# Fitting a minibinder to the C-terminal domain of DBP4

How can a small protein hold on to a surface that mixes oily side chains with charges of both signs? That is the problem posed by this site on the helicase C-terminal domain of DBP4, an ATP-dependent RNA helicase from Scheffersomyces stipitis. Its helices and loops present valines and alanines alongside arginines and acidic residues, and any polar group that a binder covers must give up some of its water.

Target sequence: SLDQYYIRIPLDEKLDVLWSFIKSHLKSKILVFFSSSKQVQYAYETFRTLQPGISLLKLYGRHKQTSRLETTVKFTQAQYACLFATDIVARGLDFPAIDWVVQVDCPEDAVTYVHRVGRAARFGRQGKSLLMLLPSEEEGMLKRLENNKIEPKFMNIKQKSKKSIRPQLQSLC

Starting binder, 65 residues: QSRRELRGLSIIRPYLKDGKYRPRIRRIGNITIIELYNEKGELVDDAFTDDPDNPIVKAVERLLQ

Modelled complex:
């Protein structure tokens, strides 16, 4: 079964929340979707230098096929890992049992949403998903999901689980 | 919703007729996912539809029962 959640987050807090999420799920297999390879590269380099305590991997469409397969094998073989990816490369890849699918960028439609979250809970296994929505995206995206009888639950973030990484982000510039 | 047929259904039809691939069905809300697995049990492709009455979906359902 698949437990589906969403959260409303201002744009400038999305990476802080993603970081906190990763730090609270170090013993998980996590797949994180971004809309572009530039966003994947930025998040990967930022989080890698912060040493999150979990293996980080990246995958996007400009990678050669051999590199994409190597990354997929690494992700499959690792007990715990966090993979940052774009939509293009996720179709048709044989991922292992994934505990969490996180969507940092709002998907364009319900089909993209399903393609992303469908990587969790395969073969009847338990899985969870988190959709990060901007306030401006919330009503429209939730309506498109509702039209397809998809109703993620609102996830309430406790204040203690939020931590800013902005000082660290600035040190990387 | 502007389309009833989603990505990949026409592409997977020949694989279903071939018989070398094992389909599986999953549903998330009203969207049906047909996954194709090879003889090794590896996922090789998938397709999606928001139409539960799609003939390809119905055919796969009969094969899996």
């Amino acid at each position: 079964s698949l437990d589906q959640y969403y959260i409303r987050i201002p744009l400038d807090e999305k990476l802080d929340v993603l970081w906190s999420f990763i730090k609270s799920h170090l013993k998980s297999k996590i797949l994180v979707f971004f809309s572009s390879s530039k966003q994947v590269q930025y998040a990967y380099e930022t989080f890698r230098t912060l040493q999150p305590g979990i293996s980080l991997l990246k995958l996007y469409g400009r990678h050669k096929q051999t590199s994409r397969l190597e990354t997929t094998v690494k992700f499959t073989q690792a007990q715990y890992a966090c993979l940052f990816a774009t939509d293009i490369v996720a179709r048709g890849l044989d991922f292992p049992a994934i505990d969490w699918v996180v969507q940092v960028d709002c998907p364009e439609d319900a089909v993209t949403y399903v393609h992303r979250v469908g990587r969790a809970a395969r073969f009847g296994r338990q899985g969870k998903s988190l959709l990060m929505l901007l306030p401006s995206e919330e009503e429209g995206m939730l309506k498109r999901l509702e039209n397809n009888k998809i109703e993620p639950k609102f996830m309430n973030i406790k204040q203690k689980s939020k931590k800013s990484i902005r000082p660290q982000l600035q040190s990387l510039c | 919703q502007s389309r009833r047929e989603l990505r990949g259904l026409s592409i997977i039809r020949p694989y279903l007729k071939d018989g070398k691939y094992r389909p599986r069905i999953r549903r998330i809300g009203n969207i049906t996912i047909i996954e194709l697995y090879n003889e090794k049990g590896e996922l090789v492709d998938d397709a999606f539809t928001d139409d539960p009455d799609n003939p390809i979906v119905k055919a796969v359902e009969r094969l899996l029962q």

All structures and binding outcomes here are computed, and none is measured. Each candidate is made by editing the template, the best design so far, and is compared with it. Residues numbered above 65 always belong to the target.

## The strands and the target's central helix

Do I28K and I33L together disrupt the binder's association with the target? Yes, association is predicted to suffer. In the template, the binder's Ile28 on strand 1 rests against the target's Val114 and Ile150, while Ile33 on strand 2 also meets Val114. The candidate has no reliable pose. A charged lysine on this oily patch is a plausible cause, though the edits cannot be separated.

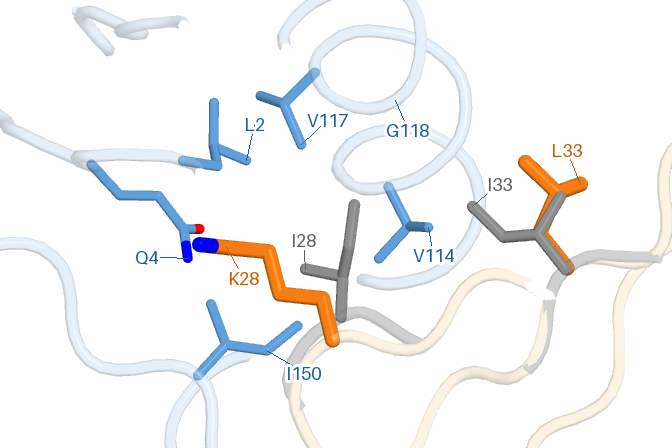
I28K and I33L laid onto the template's pose near Val114 and Ile150, with old side chains gray, new ones orange and target residues blue. Only one of the repeated predictions is pictured each time, with dashes for its possible hydrogen bonds; a bond that most other predictions lack is treated as absent in the text.

We need a binder at least as good as the template. Does a candidate with I28L, N30D and D46N clear that bar? No, it is predicted to fall short, with no dependable pose. Besides reshaping position 28, it puts a charge on loop residue 30, whose backbone hydrogen-bonds to the target's Asn148. It also neutralizes Asp46 on strand 3, which pairs with the target's Arg91 and Arg119. Any of these could be responsible.

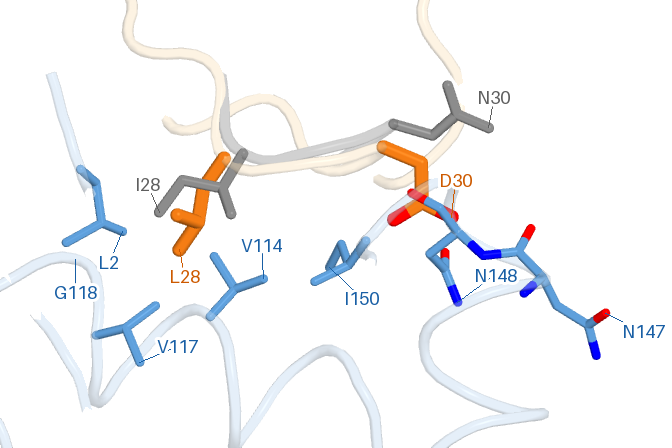
I28L and N30D laid onto the template's pose near Val114, Asn148 and Ile150.

Which better describes the D46H candidate, a stronger binder than the template or a weaker one? A weaker one, by prediction, and its placement is uncertain. Histidine cannot reproduce aspartate's salt bridges to Arg91 and Arg119, which suggests that negative charge here helps seat the binder.

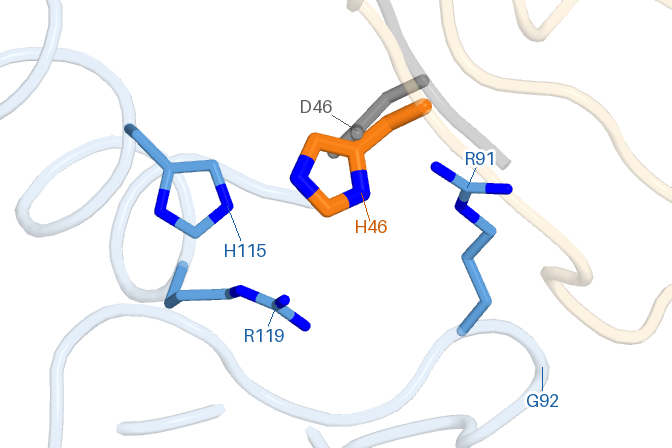
D46H beside the target's Arg91, His115 and Arg119.

## The loops and the charged rim

Do R7W and L43E render the binder less effective? No, it is modelled as about equally effective. Arg7 on helix 1 only grazes the target's Arg91, and tryptophan finds no lasting partner. In a binder loop, Leu43 lies against Asp94, whereas Glu43 hydrogen-bonds to it through the backbone and forms salt bridges with Arg119 and Arg122. These new bonds bring the pair of edits no net gain, so the template stays.

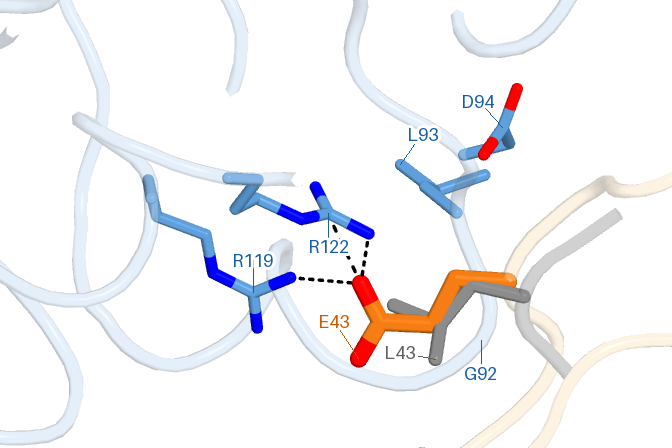
L43E near the target's Asp94, Arg119 and Arg122.

Relative to the template, is the I28D candidate a tighter or a looser binder? Looser, the prediction says, and no convincing pose emerges. This single edit replaces the hydrocarbon touching Val114 and Ile150 with a carboxylate, which is probably costly to strip of water against nonpolar neighbours.

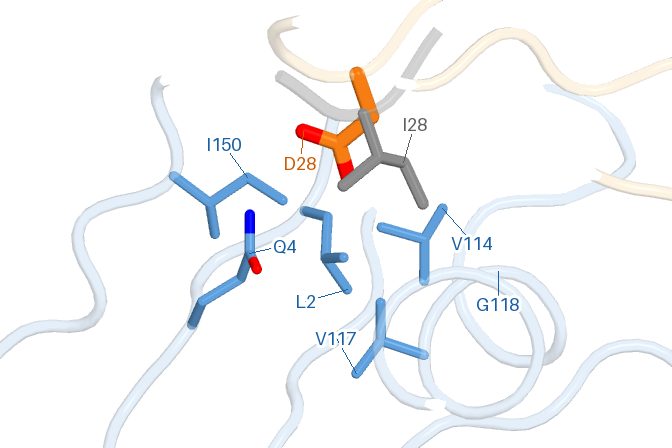
I28D near the target's Val114, Val117 and Ile150.

If we introduce E42T, should we expect the binder to improve? No, expect no meaningful change. The binder's loop residue Glu42 just brushes Asp94, and threonine settles against it. Removing an acid near another acid sounds useful, but the contact may be too peripheral to matter.

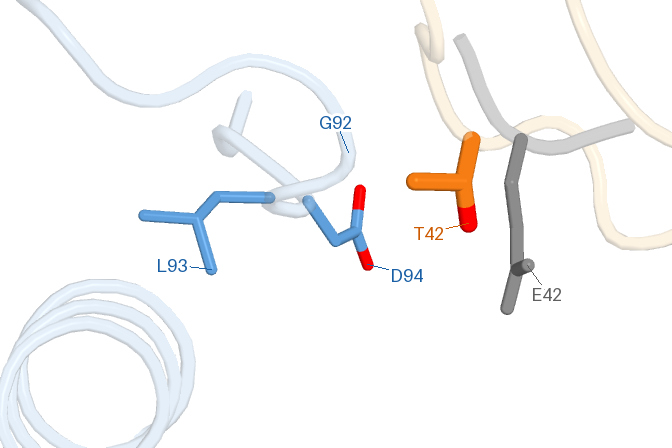
E42T beside the target's Gly92, Leu93 and Asp94.

## Across the face of the sheet

Does D45A disrupt association? No, it is predicted to promote it, and this candidate becomes the template. Asp45 on strand 3 scarcely reaches Arg91 and Gly92, and alanine makes no steady contact, so the effect seems indirect. The binder shifts: its Arg24 pairs with Asp94 and its Ile33 reaches His115. Meanwhile, Asp46 loses Arg119, Tyr37 leaves Phe123, and Arg26 gives up a hydrogen bond to Ala120 and approaches the like-charged Arg119.

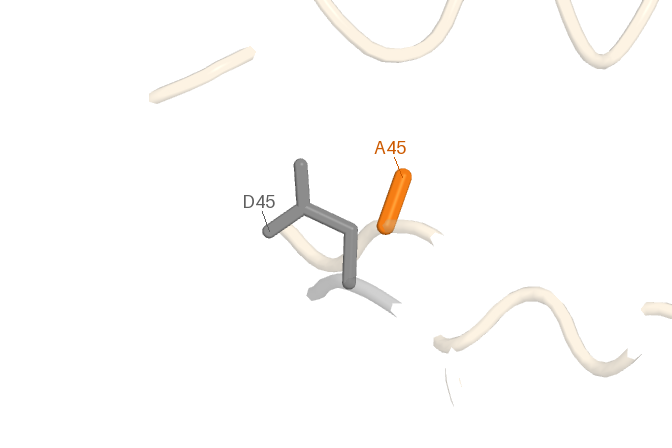
D45A, with the old binder laid onto the new pose and no target residue close enough to draw.

Does a candidate with R24K, I33L and E35Y at least match the template? No, it is predicted to fall short, and it lacks a trustworthy pose. Three binder contacts are altered at once: Arg24's salt bridge with Asp94, Ile33's fit against Val114 and His115, and Glu35's hydrogen bond to His115. No single edit can be blamed.

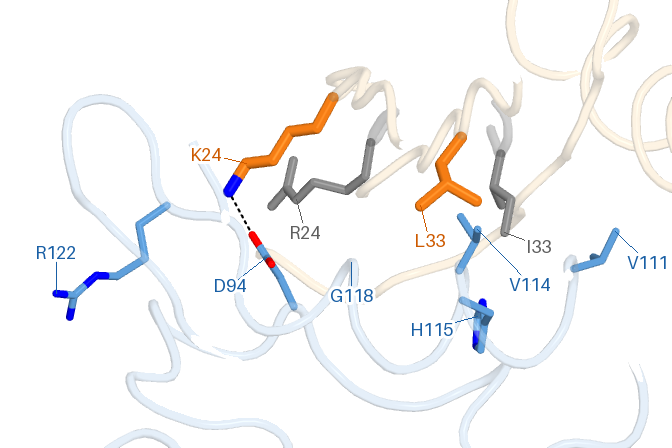
I33L and R24K among the target's Asp94, Val114, His115 and Arg122.

Is the R26D candidate a stronger binder or a weaker one? A stronger one in the model, and it becomes the template. Arg26 on strand 1 hydrogen-bonds to the backbone of Gly118 but sits near Arg119. Aspartate still touches Gly118 and forms a salt bridge with Arg122, as the binder's Glu35 now does too. In this pose, exchanging repulsion for attraction probably outweighs the lost hydrogen bond.

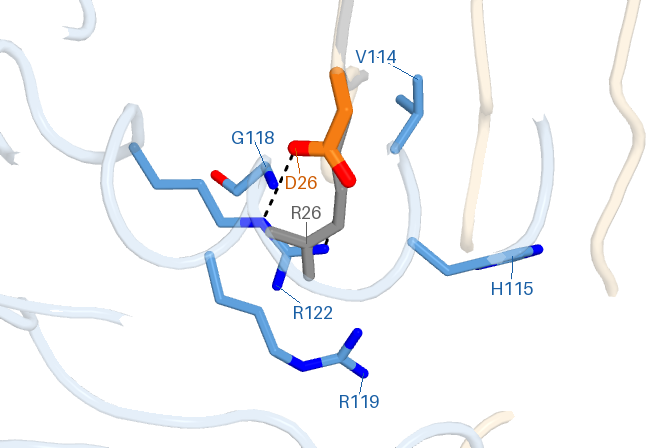
R26D near the target's Gly118, Arg119 and Arg122.

Does I31V render the binder less effective? Yes, far less effective by prediction. Ile31 on strand 2 touches Ala110, Val111, Val114 and Asn148, while valine, one carbon smaller, keeps only Val114. The binder also loses salt bridges from Arg22 and Arg24 to Asp94 and from Asp26 to Arg122. This particular pose appears to rely on isoleucine's reach.

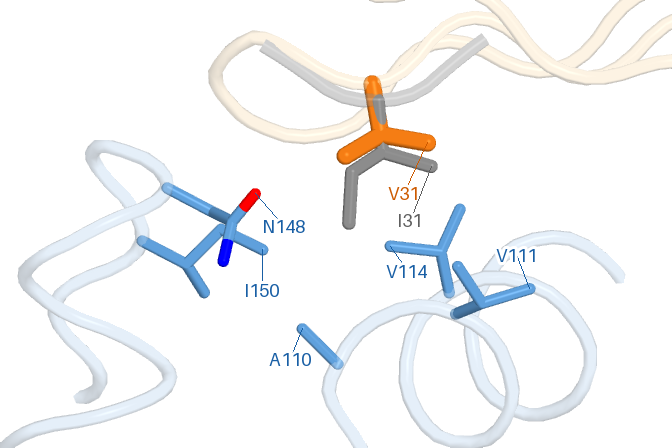
I31V near the target's Ala110, Val111, Val114 and Asn148.

Does F48A give a tighter or a looser binder? Tighter, as computed, and the edit is carried forward. Phe48 on strand 3 leans on Val111; with the ring gone, the binder repositions and Ala48 meets His115. At the start of the binder, Arg3 pairs with Glu108 and Leu6 reaches Ile88 and Arg91, although the salt bridges from Arg22 and Arg24 to Asp94 disappear. The bulky ring may have been obstructing this arrangement.

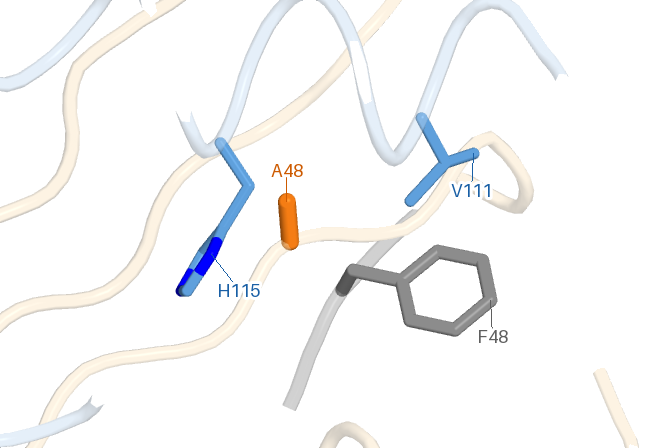
F48A beside the target's Val111 and His115.

If we introduce D26R, I31V and N54L, should we expect an improvement? Yes, one is expected, and all three edits enter the template. By now Asp26 only skims Ala121, whereas arginine hydrogen-bonds to the backbones of Gly118 and Ala120 and lies along Arg122. Val31 keeps isoleucine's contacts with Val111, Val114 and Asn148, and loop position 54 stays off the target. Credit cannot be divided, but positions 26 and 31 show that a residue's worth can depend on the surrounding design.

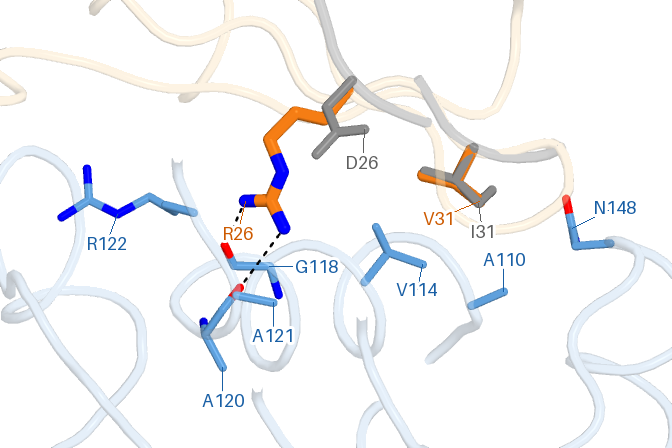
I31V and D26R near the target's Val114, Gly118, Ala120, Arg122 and Asn148.

## Around the target's Arg122

Does E35D disrupt association? Yes, predicted binding weakens. Glu35 on strand 2 only just reaches Gly118 and Arg122, while the shorter aspartate forms a salt bridge with Arg122. However, the binder's Arg26 loses its bond to Ala120 and has Arg122's charge close by, and Tyr37 loses a hydrogen bond to Arg122. The new pairing seems to unsettle a more valuable network.

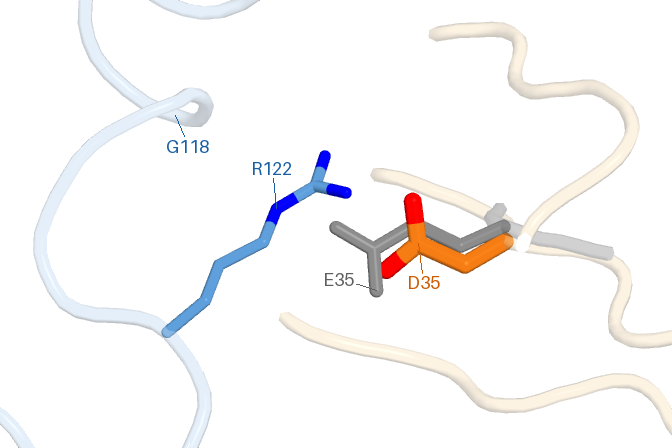
E35D beside the target's Gly118 and Arg122.

Does the R26Y candidate clear the bar set by the template? No, it is predicted to fall short. Tyrosine keeps the hydrogen bond to Gly118's backbone but not the one to Ala120, and the binder's Tyr37 and Leu43 lose contact with Arg122. Arginine's flexible chain and multiple donors probably suit this loop better than a ring with one hydroxyl.

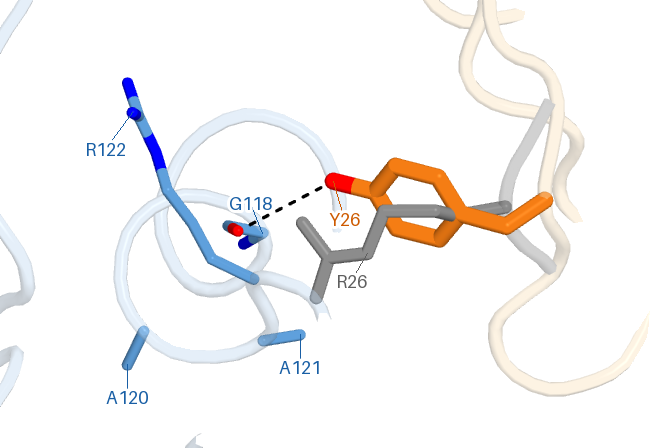
R26Y near the target's Gly118, Ala120 and Arg122.

## The binder's first helix and neighbouring contacts

Is the R4H candidate stronger or weaker than the template? Neither; it is modelled as binding about equivalently. Arg4 on helix 1 has only a glancing contact with Asp109, and histidine instead rests on Glu108 and hydrogen-bonds to it. That bond may be too exposed to add much, and the template is unchanged.

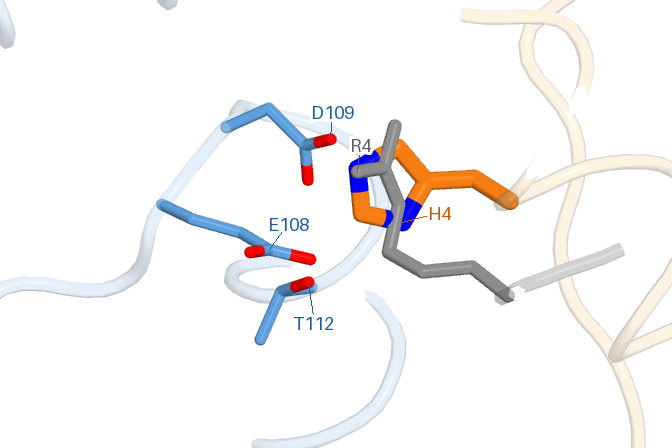
R4H near the target's Glu108, Asp109 and Thr112.

Does I28A render the binder less effective? Yes, it is predicted to be far less effective, with no credible pose. Alanine adds no charge but removes most of the side chain that covers Val114 and Ile150. Taken with I28D, this suggests that the position needs nonpolar bulk.

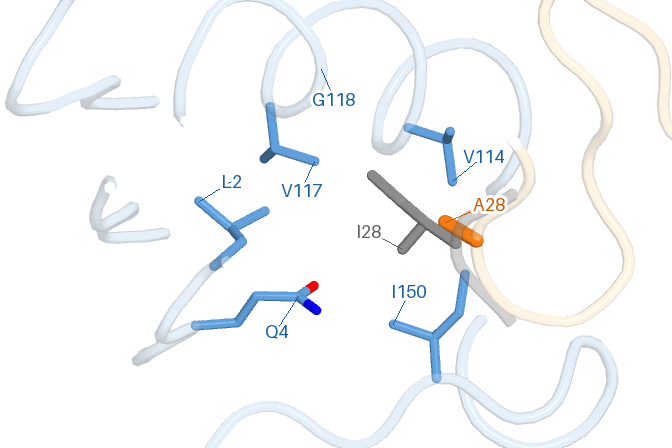
I28A near the target's Val114, Val117 and Ile150.

Is the R4M candidate tighter or looser? Neither; its predicted affinity is about the template's. Methionine makes no persistent target contact, although the binder's neighbouring Glu5 now touches Val111. Arg4's slight contact with Asp109 appears dispensable.

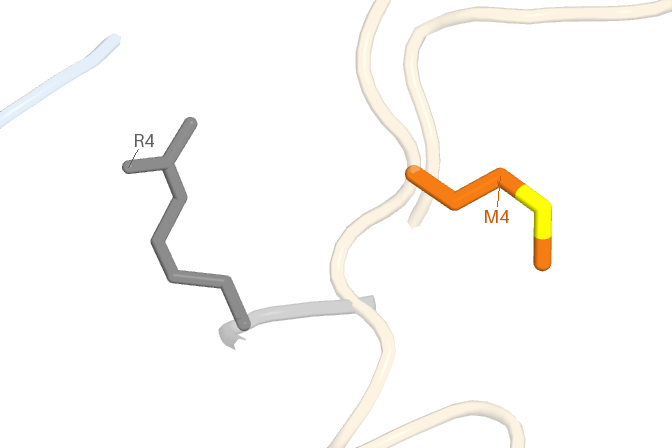
R4M, with the old binder laid onto the new pose and no target residue close enough to draw.

If we introduce E42H, should we expect a better binder? No, expect little change. Glutamate and histidine both lie against Asp94. As with threonine earlier, this loop position seems largely indifferent to the exchange.

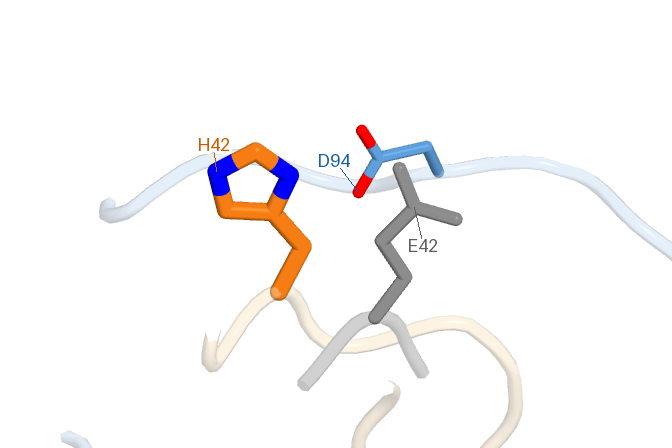
E42H beside the target's Asp94.

Do R4H and R7E together disrupt association? No, they are predicted to promote it, and this candidate becomes the template. Both arginines make only faint contacts beforehand. Glu7 now forms a salt bridge with Arg91, while His4 nestles against Asp87, Thr112 and His115 and hydrogen-bonds to Arg91 and His115. The binder's Ser2 also bonds to Asp109. Since R4H alone changes little, the charge reversal may help draw the helix into place, but R7E is never tested by itself.

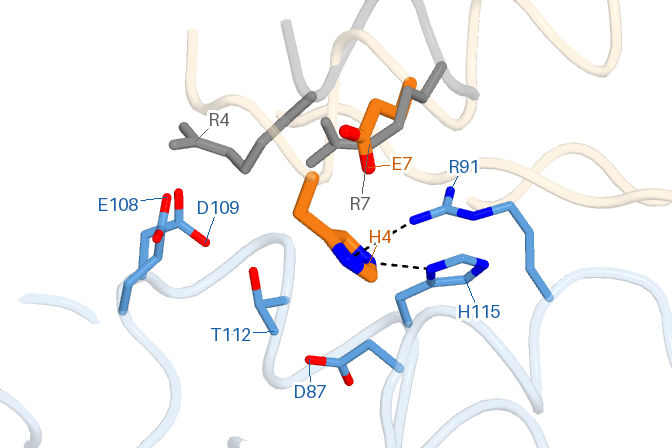
R4H and R7E among the target's Asp87, Arg91, Thr112 and His115.

## What this target wants

This last template is the best design overall, with a confidently modelled interface and far better predicted binding than the start. It carries R4H, R7E, I31V, D45A, F48A and N54L, with arginine restored at position 26.

Final binder: QSRHELEGLSIIRPYLKDGKYRPRIRRIGNVTIIELYNEKGELVADAATDDPDLPIVKAVERLLQ

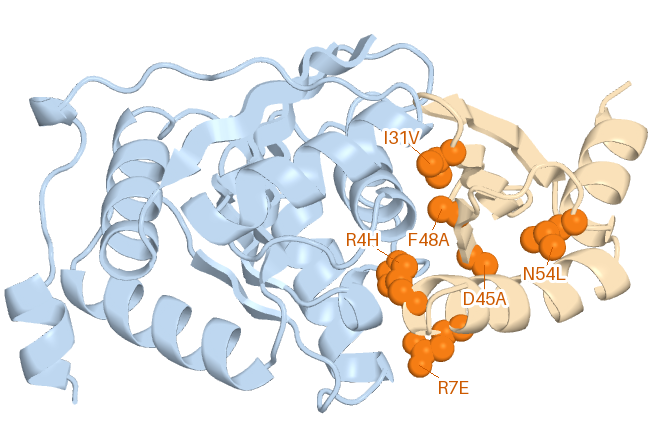
The final complex, with the target pale blue, the binder pale orange and side chains that differ from the start as orange spheres.

The predictions favor a nonpolar centre, with binder positions 28, 31 and 33 gathered on the target's Val114. Ile28 also covers Ile150, and both shrinking it and making it acidic score poorly in the models. Position 31 accepts valine only in the design where its neighbouring contacts survive. Next door, Asn30 pairs its backbone with Asn148.

Around that centre, they favor well-placed polar partners: Arg26 for the backbones of Gly118 and Ala120, Asp46 for His115 and Arg119, and His4 together with Glu7 for the region around Arg91. Aspartate at 26 helps in an earlier pose, so that choice depends on how the binder sits. Small alanines are preferred at 45 and 48, while position 42 is tolerant.

The predictions argue against histidine at 46 and, in the later pose, against tyrosine at 26 or aspartate at 35. They also caution against adding a salt bridge for its own sake, since one that displaces existing hydrogen bonds can leave the modelled binder weaker.